Shaping a minibinder against a Burkholderiales aldehyde-activating protein

The binder covers a surface made mostly of loops on the aldehyde-activating protein from Burkholderiales. The site takes in a short helix, the loop after it, an acidic loop and the end of the chain. Every complex here is a model, and every binding outcome is predicted from such models, not measured.

Target sequence: MSTPHSLKKNSGQGAAPKAADAASVRLVAPIHMRTSTATCWKCHALTQVHAVVAADVVDLGESGESRTYVHGISNPPAELTDALLLLAPNLRVDQPGNDGVSRLTNHCPHCGALQSDLYLFSEPGGPFFGRPPEGHLGAVILEHDIQVDDASYST

Starting binder, 72 residues: MRKMTNKEAKKLRKGHSKEELLKLYKKLALENGNYELAKALDKRLKRYQAGEITDEDVEIILRNVPKDVEVP

In silico complex, binder last:
């Protein structure tokens, strides 16, 4: 039984559809959460940090290399965040950039300081620098593809 | 359009030396007011110039620069 909806003609402005302007990124399953250690930049304690790993990423119809870190995920869907936070309560969904955009972030469990993606993913010797190691991807958190608004990825 | 797409970034990275790219990304970060990123890129540039990190390391660095590095 379909639910009919009455759609009136919308003779409003030619407002451009916003969805066509936004980058749309599909993370290809299985989706893993990898856990590593880092030295907190503020308190210097060893702390656990976590990263999302996708089997592949499809961005504007372009496939990257398989097995990549995915970070800087904008407005992460509840399905993803619920799975992550169940396993890693030190992750947060907050607004680190003051731009009104919620992002998945790592915080030191000892002092609360944000562990930036700049260090975690793009510093040589950092915990998630390079390709995720084969066979050490961590727990599978999703077994199906997901769509996110925007993200950074290694490939 | 202020934000460089991943495809545009890949094309840009193929047209320049690693040292040139680190300098360019640092300049772009400064122009966008992202001073934390600019400082990090400057340190990485100095390490590259000193031979402490490789061309491959720079490639990984630039692929993983936060998405808020924009071109004017």
């Amino acid at each position: 039984m379909s639910t009919p909806h009455s759609l009136k003609k919308n003779s409003g402005q030619g407002a451009a559809p916003k969805a066509a302007d936004a980058a749309s990124v599909r993370l290809v399953a299985p989706i893993h959460m990898r856990t590593s250690t880092a030295t907190c930049w503020k308190c210097h304690a060893l702390t656990q940090v976590h990263a999302v790993v996708a089997a592949d990423v499809v961005d504007l119809g372009e496939s990257g290399e398989s097995r990549t870190y995915v970070h800087g995920i904008s407005n992460p869907p509840a399905e993803l965040t619920d799975a992550l936070l169940l396993l890693a309560p030190n992750l947060r969904v907050d607004q680190p950039g003051n731009d009104g955009v919620s992002r998945l972030t790592n915080h030191c469990p000892h002092c609360g300081a944000l562990q930036s993606d700049l260090y975690l993913f793009s510093e040589p010797g950092g915990p998630f620098f390079g390709r995720p190691p084969e066979g050490h991807l961590g727990a599978v958190i999703l077994e199906h593809d997901i769509q996110v608004d925007d993200a950074s990825y290694s490939t | 359009m202020r934000k460089m797409t991943n495809k545009e970034a890949k094309k840009l990275r193929k047209g320049h030396s690693k040292e040139e790219l680190l300098k360019l990304y640092k300049k772009l970060a400064l122009e966008n007011g992202n001073y934390e990123l600019a400082k990090a890129l400057d340190k990485r540039l100095k390490r590259y110039q000193a031979g402490e990190i490789t061309d491959e390391d720079v490639e990984i660095i630039l692929r993983n620069v936060p998405k808020d590095v924009e071109v004017p």

Each mutant is made from the incumbent, the best design so far, and compared with it. Changes always refer to the binder.

What does R63L do in helix 4? It leaves predicted binding about the same, so the incumbent stays. Arginine and leucine both rest against target S154, which suggests that this contact does not need a charge.

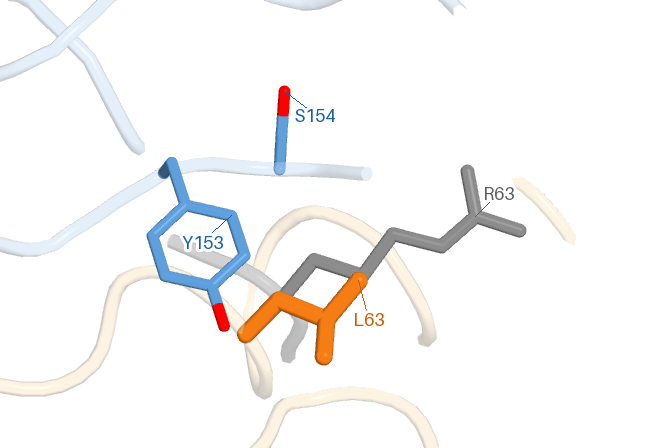
R63L beside target Y153 and S154, with the old side chain gray, the new one orange and target residues blue. Only one of the repeated predictions is pictured each time, with dashes for its possible hydrogen bonds; the discussion ignores those that don't recur across predictions.

How does K10E in helix 1 fare together with E36D in helix 3? The pair is predicted to destabilize the complex and is dropped. K10 hydrogen-bonds to the backbone of target T155, whereas glutamate finds no lasting partner. The shorter D36 hardly reaches target L118, which E36 lies against. Either loss could be responsible.

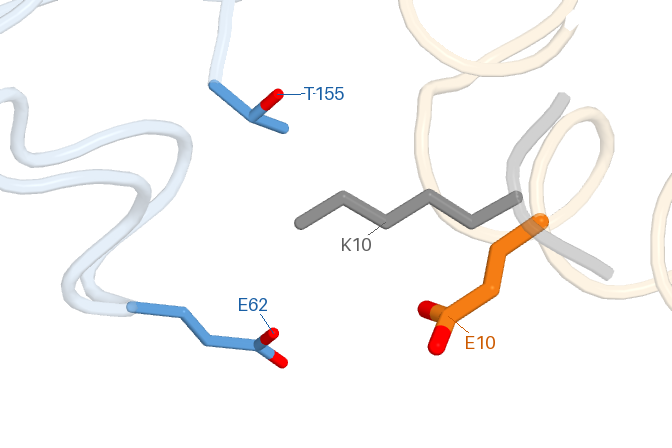
K10E with target E62 and T155.

What about E36K with R63H? This mutant underperforms in silico and is set aside. Histidine keeps the contact with target S154, but K36 only grazes target L118, and binder N6 loses its hydrogen bond to target D59. Both mutants at position 36 loosen the L118 contact, though neither tests that position alone.

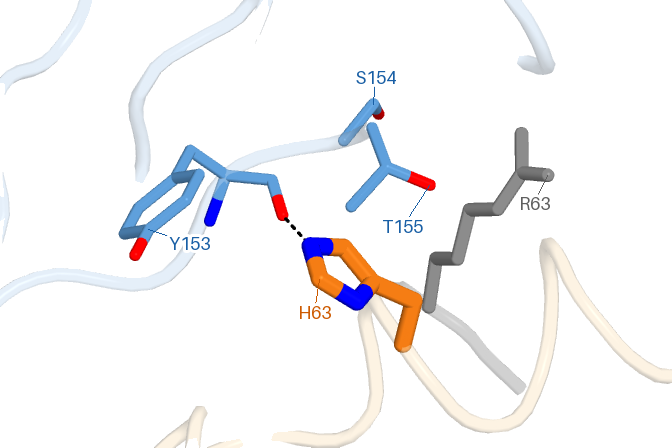
R63H with target Y153, S154 and T155.

Does L37I in helix 3 make a difference? It is predicted to stabilize the complex, and it becomes the incumbent. Both isomers sit against target L118, so the local contact does not explain the gain. Isoleucine branches closer to the backbone and may seat the helix differently. Elsewhere, binder N6 gains a hydrogen bond to the backbone of target A151, the I61 backbone bonds to target S122, and P66 meets target D117.

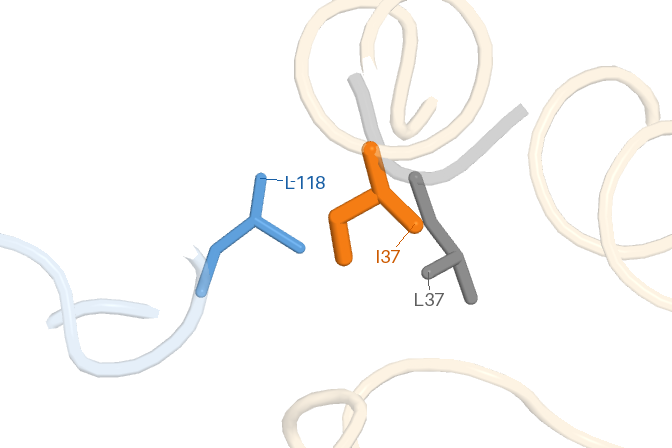
L37I with target L118.

What happens with R44Y, also in helix 3? The result is a poorer predicted binder, and R44 stays. Arginine hydrogen-bonds to the backbone of target L118 and S122 and forms a salt bridge with E123. Tyrosine instead hydrogen-bonds to E123 and leans on it and P124. Binder K43 picks up a salt bridge to E123, but the new I61 and P66 contacts vanish. The bulky ring may disturb how the binder sits.

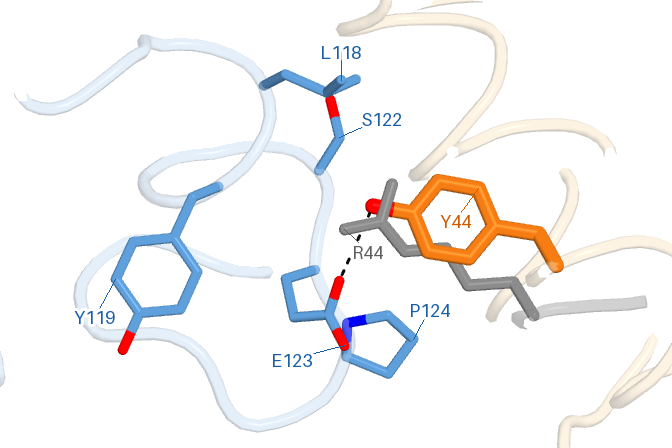
R44Y with target L118, Y119, S122, E123 and P124.

What comes of I53L, in the loop before helix 4? Predicted binding is essentially unchanged, and I53 is kept. Either side chain covers target P124, whose nonpolar ring seems to accept both shapes.

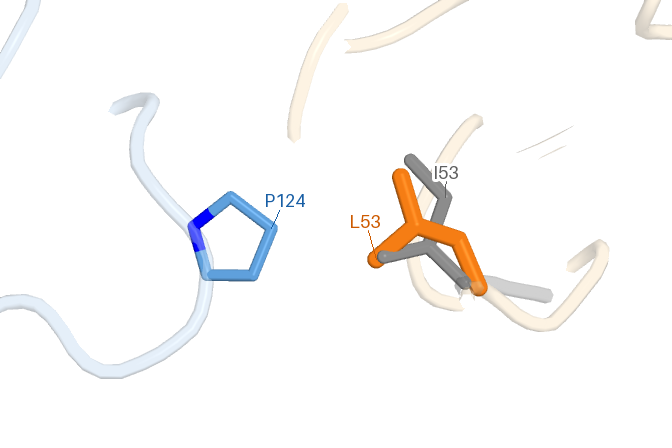
I53L with target P124.

How does P66I in helix 4 turn out? It outperforms the incumbent in silico and replaces it. Proline lies against target D117 and L118, but the binder now shifts and isoleucine meets T155. Binder K3 gains a salt bridge with target D59 and is no longer near the like-charged R103. Binder N6 trades its bonds to target D59 and A151 for contacts with E62. Removing proline's backbone constraint may permit this new seating, which could matter more than the isoleucine contact.

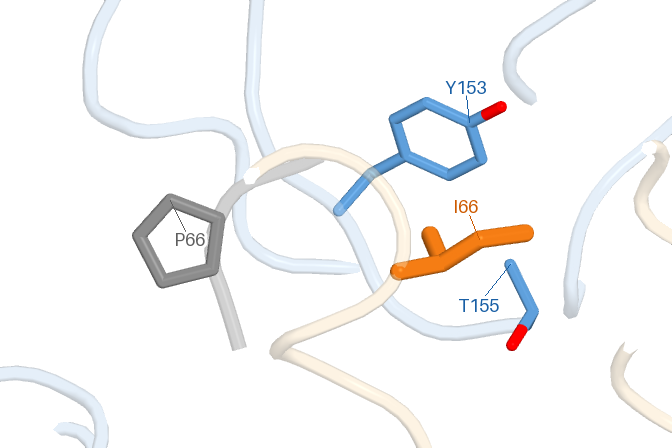
P66I with target Y153 and T155, the old binder laid onto the new pose.

What do K43H and R44I do together in helix 3? They are about neutral for predicted binding and are not carried forward. H43 loses lysine's faint contact with target E123. I44 gives up arginine's backbone hydrogen bonds and salt bridge, merely brushing target S122, and binder I37 comes away from target L118. The contacts do not explain why this costs so little, but the R44 network appears dispensable here.

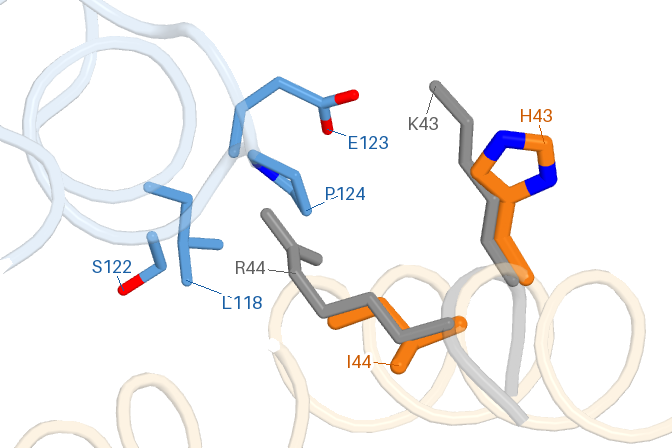
R44I and K43H with target L118, S122, E123 and P124.

And K3L, in the opening loop, combined with I37M? This pair is a poorer predicted binder, so the incumbent stands. K3 forms salt bridges with target D59 and D150, whereas leucine only skims A23, L60 and D150. Methionine still lies on target L118. The binder shifts, gaining contacts through T5 and R63 and losing some through N6 and R13. Lost charge pairing is a plausible cause, but the two changes cannot be separated.

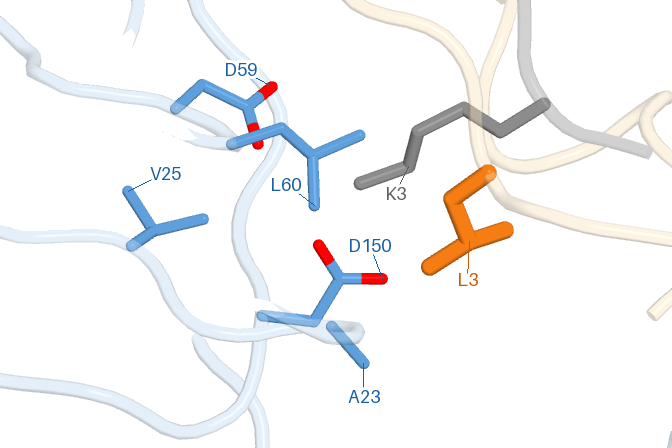
K3L with target A23, V25, D59, L60 and D150.

What follows from N6R in helix 1 along with I37L? Together they are predicted to stabilize the complex, and both are carried forward. N6 hydrogen-bonds to target E62, S63 and Y153. The longer arginine bonds to the backbone of V57, E62, S63 and T155 and lies along E62 and Y153. The restored L37 scarcely meets target L118. Binder N64 gains hydrogen bonds to target H71 and F121, while K3 loses its bridge to D59 and R13 its bonds to T155. The contacts point toward arginine, although this mutant does not isolate it.

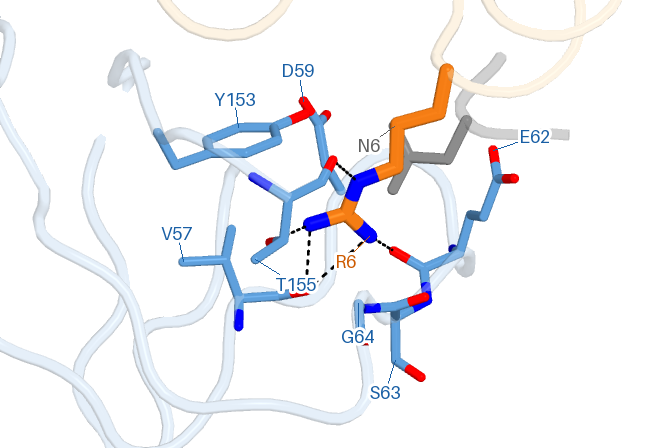
N6R with target V57, D59, E62, S63, G64, Y153 and T155.

What is the effect of K67S in helix 4? It is predicted to destabilize the complex greatly, and K67 stays. Lysine bridges target D59 and D150, hydrogen-bonds to the A151 backbone and rests on Y153. Serine manages just a hydrogen bond to S152, and presumably lacks both the reach and the charge for this acidic spot.

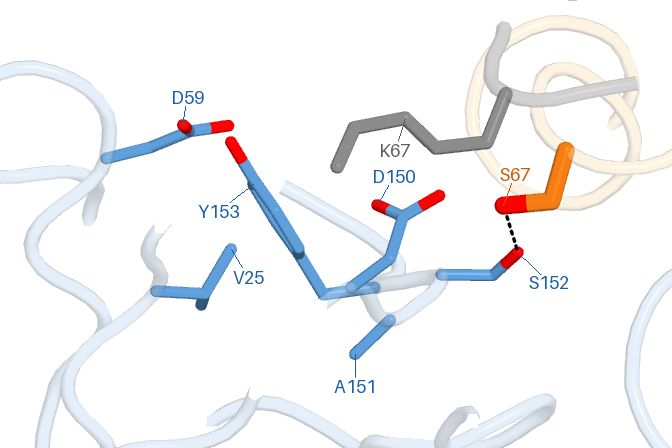
K67S with target V25, D59, D150, A151, S152 and Y153.

Where does R44H lead? It performs about as well as the incumbent in silico and is not adopted. Histidine keeps the hydrogen bond to the target S122 backbone and the contact with E123, but loses the L118 bond and the salt bridge. Binder K43 pairs with E123 instead. That also happens with the less favorable tyrosine, so the smaller size of histidine may be the better explanation.

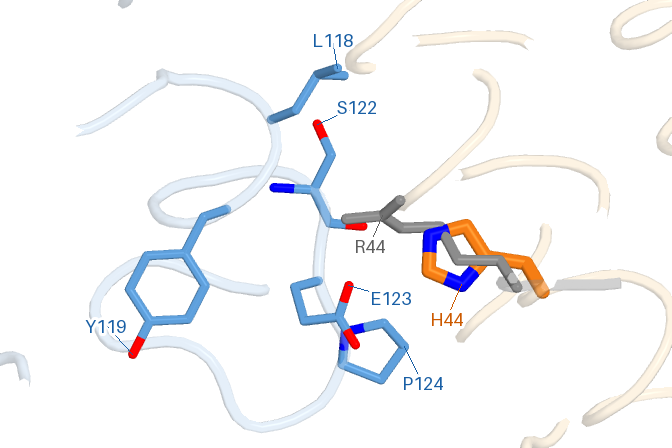
R44H with target L118, Y119, S122, E123 and P124.

How does R6Y compare? It is a far poorer predicted binder and is discarded. Tyrosine stays against target E62 and T155, but of arginine's hydrogen-bond network only a link to E62 remains, made through the binder's backbone. Binder N64 loses its bonds to target H71 and F121, and new R63 contacts with target E65 and T155 evidently do not compensate. A rigid, uncharged ring seems ill suited to this acidic loop.

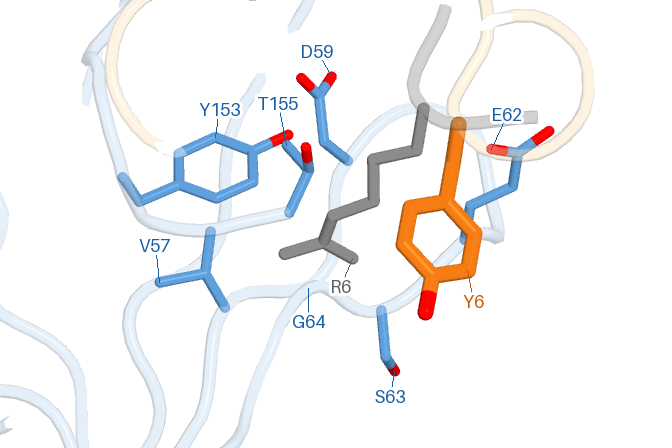
R6Y with target V57, D59, E62, S63, G64, Y153 and T155.

What does K67E bring? It underperforms badly in silico, leaving the incumbent in place. Lysine's salt bridges give way to a negative charge close to target D150, and binder R6 loses its hold on target V57 and E62. Taken with the serine result, this suggests that position 67 needs a positive charge.

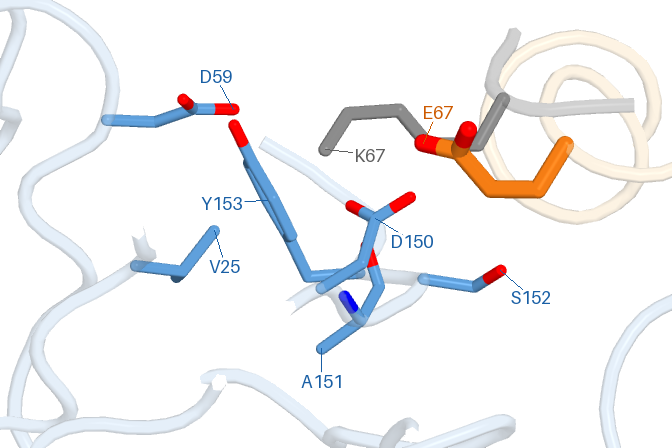
K67E with target V25, D59, D150, A151, S152 and Y153.

What about R6K? Predicted binding holds about level, and R6 is retained. Lysine makes only glancing contact with target D59, E62, Y153 and T155, while binder K43 gains a salt bridge to target E123. Since arginine's hydrogen bonds go at little cost, positive charge near the acidic loop may count for more than any particular bond.

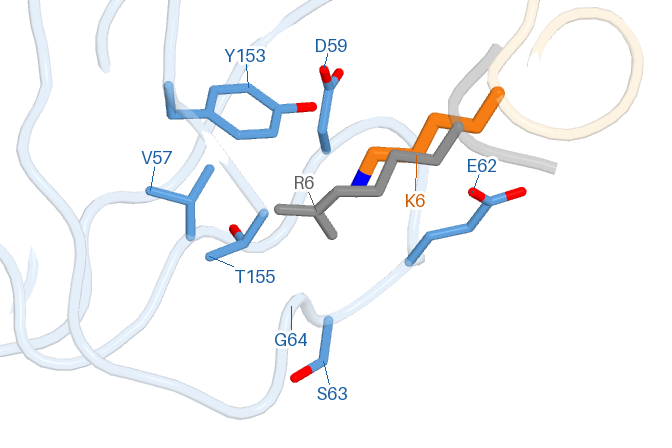
R6K with target V57, D59, E62, S63, G64, Y153 and T155.

How does R6L fare? It is predicted to destabilize the complex and is not kept. Leucine nestles against target E62, S63 and T155 but offers neither charge nor side-chain hydrogen bonds. Binder R13 regains its bonds to T155, yet N64 again loses target H71 and F121. This fits a preference for positive charge, with leucine less disruptive than the larger tyrosine.

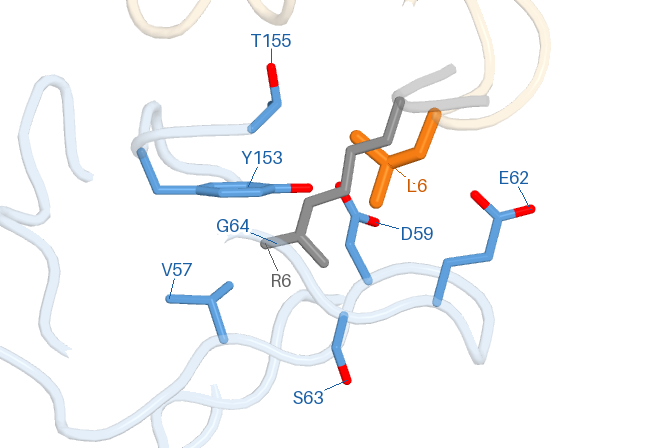
R6L with target V57, D59, E62, S63, G64, Y153 and T155.

The best design overall is the one made by N6R with I37L. As position 37 is back to leucine, it differs from the start only by N6R and P66I. It is a far better predicted binder than the start, and its interface is modeled with confidence.

Final binder: MRKMTRKEAKKLRKGHSKEELLKLYKKLALENGNYELAKALDKRLKRYQAGEITDEDVEIILRNVIKDVEVP

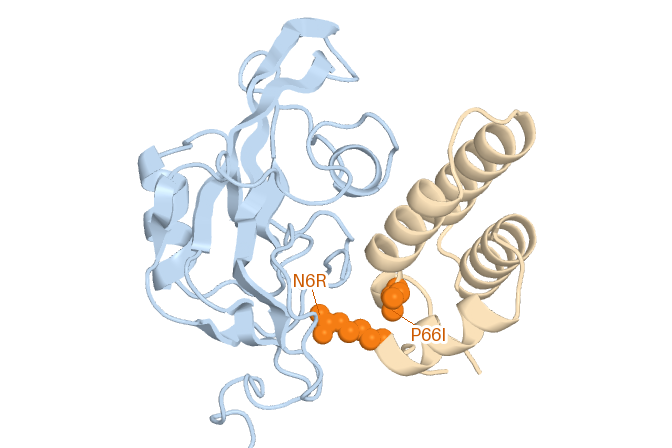
The whole final complex, target pale blue and binder pale orange, with side chains that differ from the start as orange spheres.

Above all, the predictions favor long, positive side chains facing the target's acidic residues: lysine at binder position 67, between target D59 and D150, and arginine or lysine at position 6, by E62. They disfavor serine or glutamate at 67 and leucine or tyrosine at 6. K3, which also pairs with D150, seems worth keeping, though it is never changed alone.

They also favor isoleucine over proline at 66, although I66 has no steady target contact in the final model. Binder I53, I60 and I61 cover the nonpolar patch at target P124, F129 and G130, and N64 hydrogen-bonds to H71 and F121; of these only 53 is tested, and it accepts leucine too. Position 63 tolerates leucine in the starting design, while the best choice at 37 may depend on the pose. Position 44 accepts arginine, histidine or, alongside K43H, isoleucine, but tyrosine there is predicted to weaken binding.